# Mutations at the interface of a minibinder and a DUF1707 protein

The target was a DUF1707 domain-containing protein from Dactylosporangium, possibly a single domain of it. The site was a largely helical surface where nonpolar side chains lay among acidic and other polar residues.

Target sequence: MVGMSMDRPDMRISDAERELVVAQLNAAVAEGRLTLAEFEERVDGVLRSRTYGEVEPYVGDLPQSGPVAAPEQLEIRNQSSSLKRVGRWTVPRRLLISTRAGSVKLDFTDAQFTTQLVEVRLEARSSSIDLVLPRGATADIDSIAPHASSLKQKVPAAYDAPGSGVVFRISGEVRSSSVRVRYQRRFWRWRW

Starting binder, 63 residues: ERNFTPEEKRELERLGREFAKTGDLEGLRKFFRILKQVTNEELVLKYINLMTEYIIERIRLEN

Predicted structure:
Amino acid sequence: MVGMSMDRPDMRISDAERELVVAQLNAAVAEGRLTLAEFEERVDGVLRSRTYGEVEPYVGDLPQSGPVAAPEQLEIRNQSSSLKRVGRWTVPRRLLISTRAGSVKLDFTDAQFTTQLVEVRLEARSSSIDLVLPRGATADIDSIAPHASSLKQKVPAAYDAPGSGVVFRISGEVRSSSVRVRYQRRFWRWRW
Amino acid sequence: ERNFTPEEKRELERLGREFAKTGDLEGLRKFFRILKQVTNEELVLKYINLMTEYIIERIRLEN
């Protein structure tokens, strides 16, 4: 139901809106909300429909299709390597960091965020993870399950410092690893 | 777990292209009839995505 208004059910849908409806149906079958037979029937109905009112029954019980309505997720896989992400990169709502026998540094200070809540899931073994947050950001690491690991949070927890900054909710399992969540250091102390 | 034969793959692609050119809903129904015979969920979703592209192409041609 891509921006359709039921205030005007007799209004004709545009070709662009019909495309979005078909994409909505496609996403629904991929998510298991529709069977193959239901997808076929609804596509057939949408292709024969002319107005918002005629289309609505085929999509009214489905989530609205949007650009990336499925989980926005970036997966970072690292094995036996040193991986760094810095500068202007786009940070989606969800990050999955999988690392074995390596190091991962993610610098968020110049990053572009799509949400005010970033969910970070860690799957780490024998690794070092360094998350550099922008000033004003907070983090919650209570949901990390450590095993023989060191966790250091050098930024305020969200529950201790409510504000308008991005909140990082960090979870997952870490084994024989170190995880640090911090702000950027000042430049005349850059030797660290 | 039943996969597509090479003949079935060619027919699905042919039916998709024909639908994009003509808009014939019977070809679309035949496409789905072939798809319903396959139990490999990943392959079924792959071809649903392909047909979605052809449907969108058809919508654009009717402009």
């Amino acid at each position: 139901m891509v921006g359709m208004s039921m205030d005007r059910p007799d209004m004709r849908i545009s070709d662009a809106e019909r495309e979005l409806v078909v994409a909505q149906l496609n996403a629904a079958v991929a998510e298991g909300r529709l069977t193959l037979a239901e997808f076929e029937e609804r596509v057939d109905g949408v292709l024969r429909s002319r107005t918002y009112g005629e289309v609505e029954p085929y999509v009214g019980d489905l989530p609205q299709s949007g650009p990336v309505a499925a989980p926005e997720q970036l997966e970072i896989r690292n094995q036996s390597s040193s991986l760094k992400r810095v500068g202007r990169w786009t940070v989606p709502r969800r990050l999955l960091i999988s690392t074995r026998a390596g190091s991962v540094k993610l610098d968020f200070t110049d990053a572009q965020f799509t949400t005010q809540l970033v969910e970070v899931r860690l799957e780490a073994r024998s690794s070092s993870i360094d998350l550099v947050l922008p000033r004003g950001a907070t983090a919650d690491i209570d949901s990390i399950a450590p095993h023989a690991s060191s966790l250091k949070q050098k930024v305020p927890a969200a529950y201790d410092a409510p504000g308008s900054g991005v909140v990082f909710r960090i979870s997952g399992e870490v084994r024989s690893s170190s995880v640090r969540v911090r702000y950027q250091r000042r430049f005349w102390r850059w030797r660290w | 777990e039943r996969n597509f034969t090479p003949e079935e793959k060619r027919e699905l692609e042919r039916l998709g292209r024909e639908f994009a050119k003509t808009g014939d809903l019977e070809g679309l129904r035949k496409f789905f009839r072939i798809l319903k015979q396959v139990t490999n969920e990943e392959l079924v979703l792959k071809y649903i995505n392909l047909m979605t592209e052809y449907i969108i192409e058809r919508i654009r041609l009717e402009n």

The binder began with its second helix against target L36, A37, F39, E40, D44 and R48. Its third helix ran from target A30 and V29, past N26 and V22, to E19 and D15, while its first helix touched target L47. All structures and binding effects described here were computed, and none was measured in an experiment. Each trial mutated the incumbent, the best design up to that point, and was compared with it.

## The nonpolar surface from target L36 to L47

In trial 1, F32K/N63R ranked far lower than the starting design. Binder F32 had rested on target L36, F39 and E40, and binder N63 had hydrogen-bonded to target D15. The variant could not be placed reliably on the target. A charged lysine may have suited the partly nonpolar patch poorly, but its effect was not separated from that of the arginine.

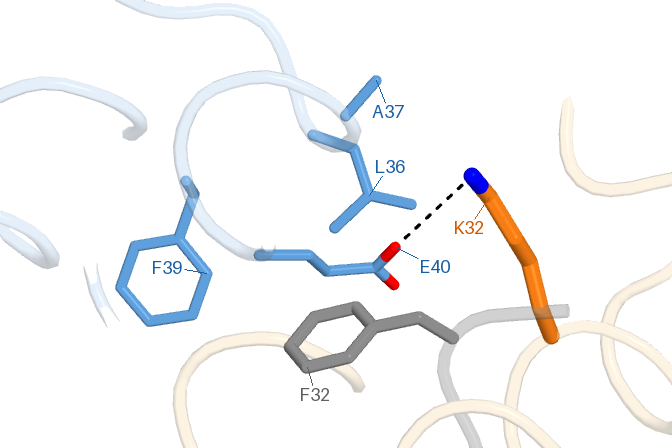
F32K is shown with the old side chain in gray, the new one in orange, and target L36, A37, F39 and E40 in blue. The close-ups each come from a single predicted structure, whose polar contacts are dashed; the description keeps to bonds found in a majority of the models.

Trial 2 introduced I59H, and predicted affinity fell sharply. Binder I59, late in helix 3, had fitted among target D15, R18, E19 and L47, whereas histidine gave no dependable binding arrangement. Isoleucine probably matched the leucine and the carbon portions of the charged side chains better than a flat, polar ring could.

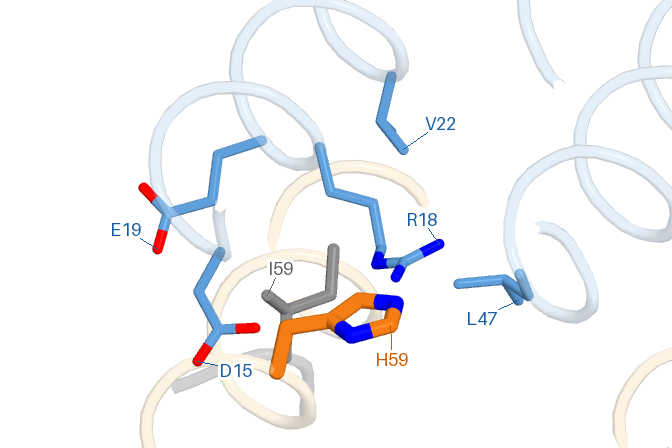
I59H is laid onto the earlier design's pose beside target D15, R18, E19, V22 and L47.

With L25M/I48V in trial 3, the modelled interface improved. In helix 2, binder L25 had touched target R48, while M25 lay against target D44. In helix 3, binder I48 had contacted target V29, L36 and F39, of which the smaller valine kept only F39. The binder shifted, bringing its V44 onto target L36 and its L45 onto target V29. Less bulk may have let helix 3 settle differently, although neither mutation was tested alone. Both were carried forward.

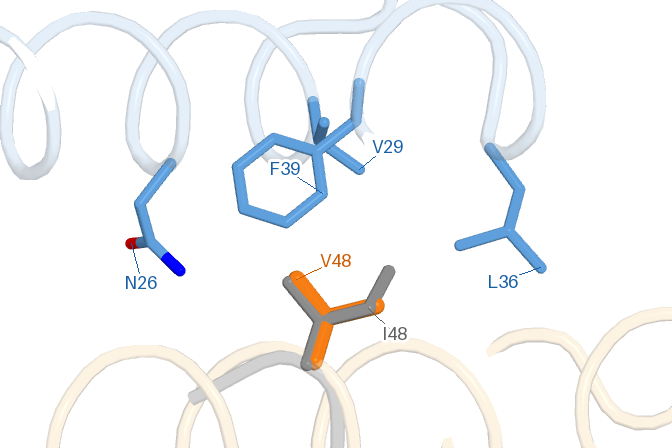
I48V is shown with target N26, V29, L36 and F39.

Trial 4, F19W/L35V, was expected to reduce affinity. Binder F19 in helix 1 only grazed target L47 in the incumbent, and tryptophan made fuller contact. Meanwhile, shortening binder L35 to valine nearly removed its contact with target L36. Either the larger ring or the valine, which favors helices less than leucine does, could have been responsible.

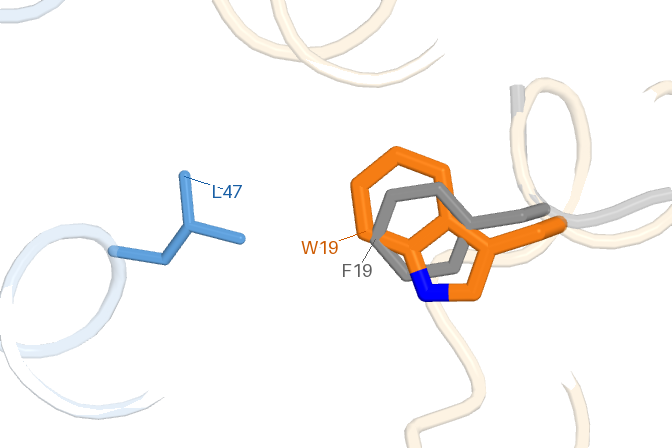
F19W appears beside target L47, with the old binder laid onto the new pose.

F19A, tested alone in trial 5, ranked far lower. No convincing complex was obtained, a loss that the slight contact between binder F19 and target L47 did not explain. The ring may instead have helped hold the binder's own helices together.

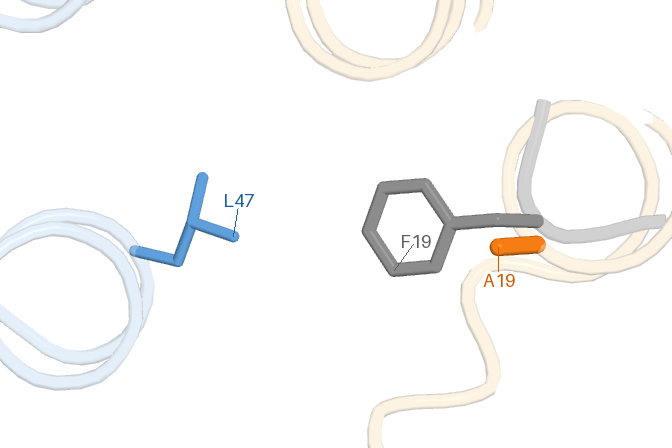
F19A is laid onto the earlier design's pose near target L47.

## Binder helix 2 and its neighbors around target F39 and E40

In trial 6, F32Y/V48S caused a large fall in predicted affinity. Binder F32 and V48 had both contacted target F39, and the variant had no reliable position on the target. Each mutation introduced a hydroxyl group, which is costly to bury without a hydrogen-bond partner, so either could have contributed.

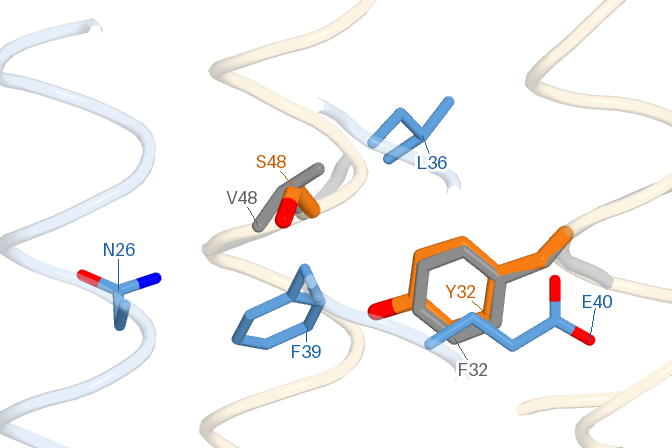
F32Y/V48S is laid onto the earlier design's pose with target N26, L36, F39 and E40.

Trial 7 combined F32N/N63S and left predicted affinity about unchanged, so the incumbent stayed. Binder N32 hydrogen-bonded to target E40 in place of the ring's packing, and binder S63 touched target D15 more fully than N63 had. Binder R29 moved its salt bridge from target D44 to E40, binder M51 reached target F39, and binder K36 lost its packing against target L36 and A37. These gains and losses may have offset each other.

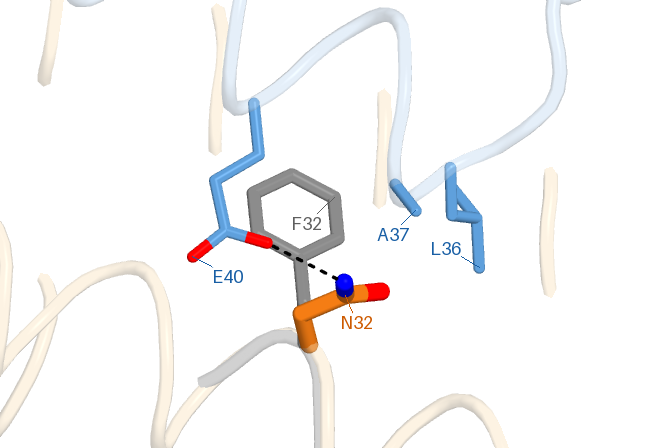
F32N is shown with target L36, A37 and E40, with the old binder laid onto the new pose.

With F19E/K36A in trial 8, the modelled interface deteriorated severely, leaving the binder's placement uncertain. Binder K36 had lain against target L36 and A37 and formed a salt bridge with target E40. Losing those contacts may have mattered, but F19A had already suggested that removing the helix 1 ring could be enough.

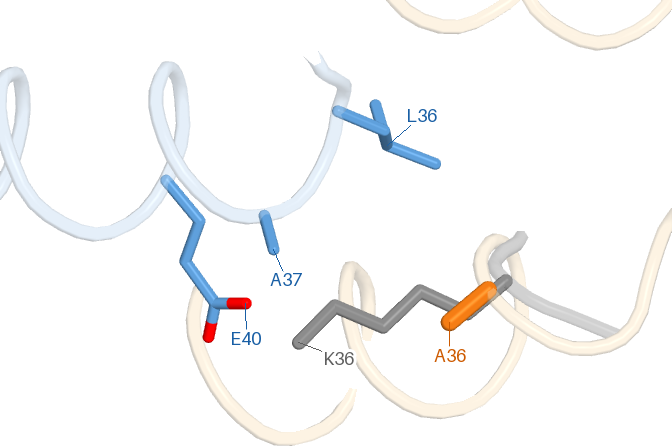
K36A is laid onto the earlier design's pose next to target L36, A37 and E40.

Trial 9 tested F32M, and predicted affinity rose. Methionine kept the contacts with target L36, F39 and E40 while the pose shifted. Binder L28 gained contact with target V43, and binder R29 formed a salt bridge with target E40. Binder K36 lost its bridge to that glutamate, and binder L35 drew away from target L36. A flexible nonpolar chain plausibly covered the same patch while allowing helix 2 a better fit. This variant became the incumbent.

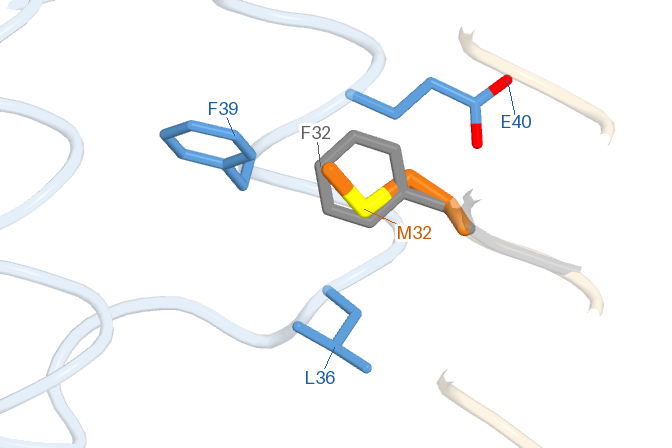
F32M is shown against target L36, F39 and E40, with the old binder laid onto the new pose.

## The junction of binder helices 2 and 3

N40E/V48S, in trial 10, ranked much lower and yielded no trustworthy pose. Binder N40 sat in a loop without a steady target contact, whereas binder V48 had packed against target V29 and F39. Both variants containing V48S had now fared poorly, suggesting that serine was too small or polar for this patch, though it was accompanied by another mutation each time.

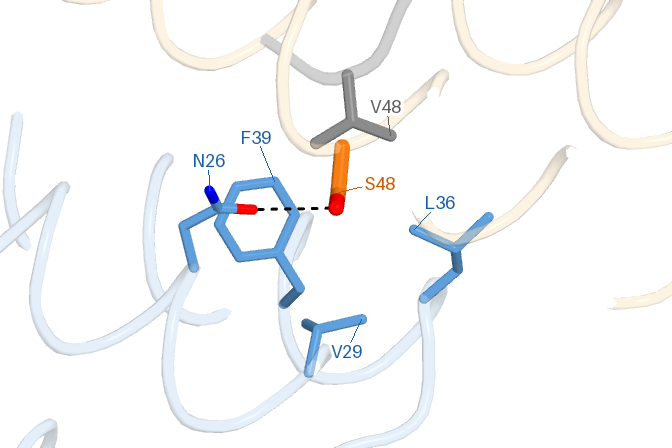
V48S is shown among target N26, V29, L36 and F39.

Trial 11, L35P/L43H, was expected to reduce affinity greatly. Binder L35 had only brushed target L36, binder L43 had no steady target partner, and neither replacement found one. In the shifted pose, binder Y47 reached target L36 and E40, and binder V48 touched target N26. However, binder L28 lost target V43, and binder R29 lost target E40. Proline, which lacks a backbone hydrogen-bond donor, may have distorted helix 2.

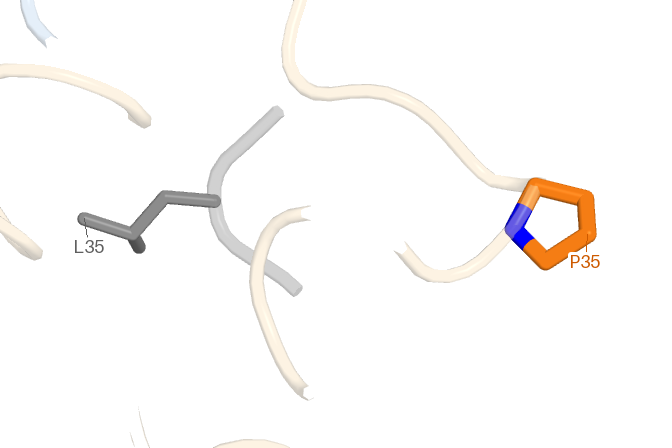
L35P is shown with the old binder laid onto the new pose and no target residue near enough to draw.

In trial 12, K36E/E41R ranked higher. Binder E41, near the start of helix 3, had made no steady target contact, but arginine hydrogen-bonded to the backbone of target A30. Binder E36 kept the lysine's contact with target L36 and lost that with target A37, and the pose shifted. The long arginine may have anchored this edge of the interface, although its contribution was not isolated. Both mutations entered the incumbent.

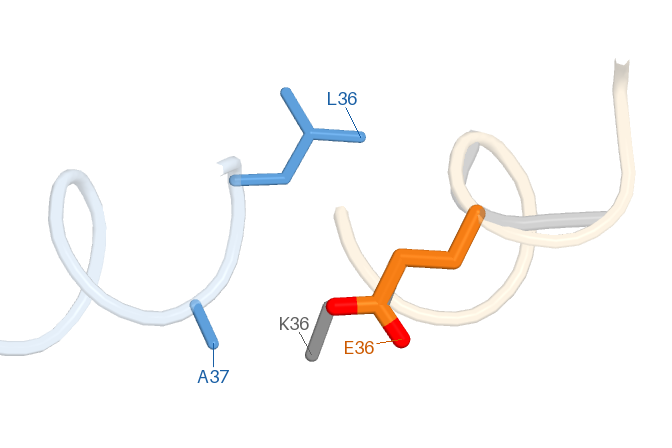
K36E appears beside target L36 and A37, with the old binder laid onto the new pose.

## The packing faces of binder helices 2 and 3

Trial 13 introduced V48F/I59Y, and predicted affinity fell steeply. Binder V48 had fitted against target V29 and F39, and binder I59 among target D15, R18, E19 and L47. With aromatic rings at both positions, no well-defined complex emerged. Crowding at either site could have kept helix 3 from lying along the target.

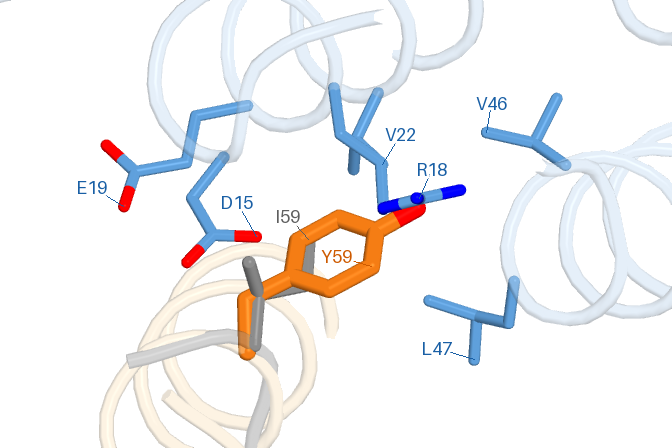
I59Y is laid onto the earlier design's pose with target D15, R18, E19, V22, V46 and L47.

With L35P alone in trial 14, the modelled interface deteriorated badly, and the binder could not be positioned with confidence. The marginal contact of binder L35 with target L36 seemed too small to account for this. As in trial 11, disruption of helix 2 was the likelier cause, and L43H was not needed for a large loss.

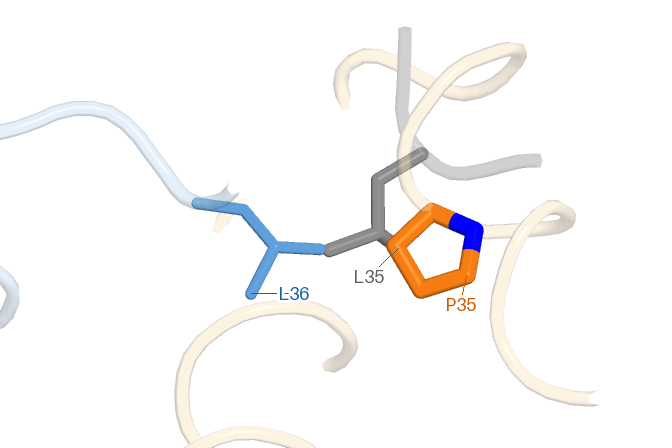
L35P is shown near target L36.

L28I/Y54A ranked lower in trial 15. Binder L28 had contacted target E40 and V43, while isoleucine, which branches closer to the backbone, reached only E40. Binder position 54 made no steady target contact before or after. The decline could have reflected the lost nonpolar contact, a role for the tyrosine within the binder, or both.

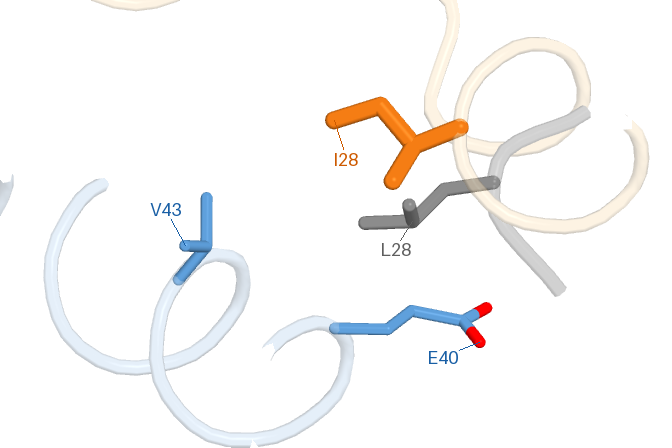
L28I is shown with target E40 and V43.

In trial 16, I56K was expected to reduce affinity substantially. Binder I56 had rested against target E19, and although lysine offered an opposite charge, the variant had no reliable pose. Nonpolar packing along the glutamate's carbon chain may have mattered more than adding a positive charge near binder R60, which already paired with it.

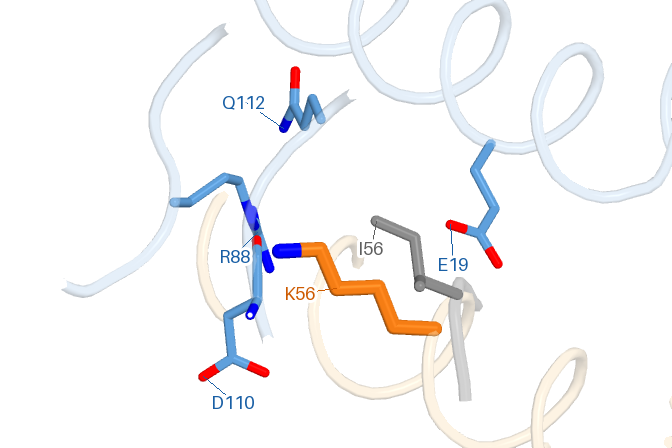
I56K is laid onto the earlier design's pose with target E19, R88, D110 and Q112.

Trial 17, L43A/L45I, ranked about level with the incumbent and was not retained. Binder position 43 still had no steady target contact. Binder L45 had touched target V29 and A30, and isoleucine kept only A30, while binder L35 regained its packing against target L36. This end of helix 3 appeared to tolerate modest nonpolar changes.

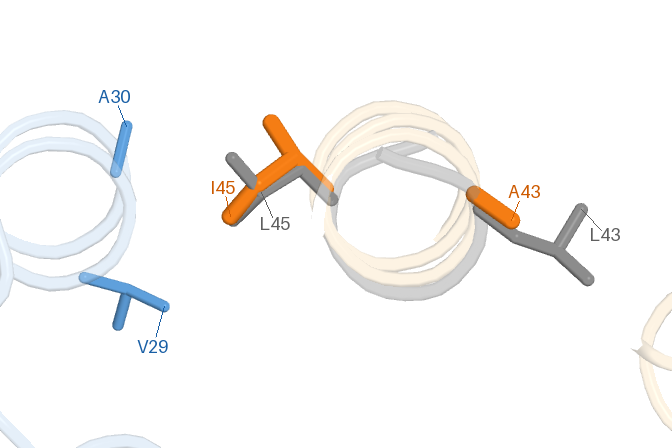
L43A/L45I is shown with target V29 and A30.

Trial 18 tested I55L, and predicted affinity fell far below the incumbent's. Binder I55 had spanned target V22, F39, V43 and L47, whereas leucine reached only V22 and V43. Binder L28 also lost target E40 and V43, and binder M32 lost target L36. Because leucine and isoleucine are isomers, the result pointed to shape, with a poorer fit in helix 3 apparently spreading to helix 2.

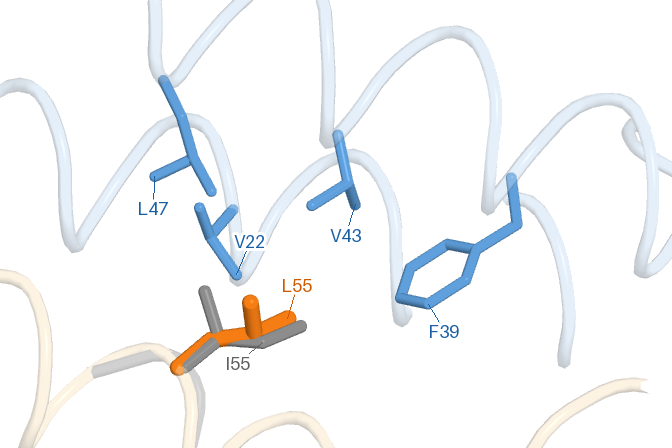
I55L is shown among target V22, F39, V43 and L47.

## The interface as a whole

The best design came from trial 12. It carried L25M/F32M/K36E/E41R/I48V, ranked far higher than the start, and had a confidently predicted interface.

Final binder sequence: ERNFTPEEKRELERLGREFAKTGDMEGLRKFMRILEQVTNRELVLKYVNLMTEYIIERIRLEN

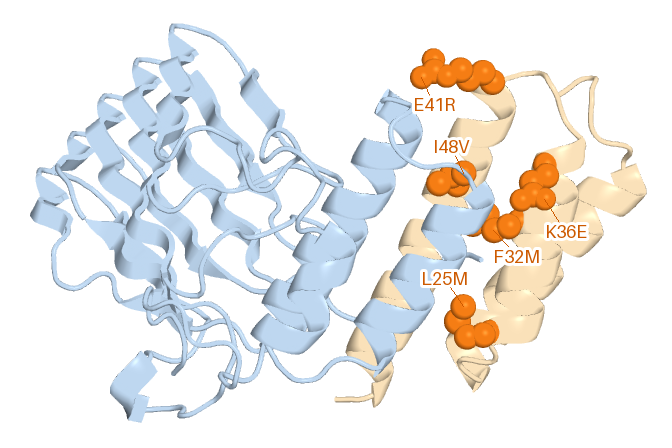
The final complex is shown with the target in pale blue, the binder in pale orange, and side chains that differ from the start as orange spheres.

The predictions favored a closely fitted aliphatic face on binder helix 3. Its best-supported positions were I55 over target V22, F39, V43 and L47, I56 against target E19, and I59 among target D15, R18, E19 and L47, where single replacements each brought large predicted losses. A small nonpolar residue at binder position 48 appeared to suit target V29 and F39. On helix 2, flexible methionine was preferred to phenylalanine at position 32, with binder L28 reaching target V43. Binder F19 also mattered, possibly by supporting the fold.

Polar contacts bordered this core. Binder R41 hydrogen-bonded to the backbone of target A30, and binder N49 and T52 to target N26. Binder R29, E53 and R60 formed salt bridges with target E40, R88 and E19, respectively, though none of these interactions was tested in isolation.

The predictions argued against proline in helix 2, removal of the ring at binder position 19, polar or charged replacements at binder positions 56 and 59, and even altered branching at binder position 55. Serine or phenylalanine at binder position 48, and lysine or tyrosine at binder position 32, also looked unfavorable, on the weaker evidence of paired mutations.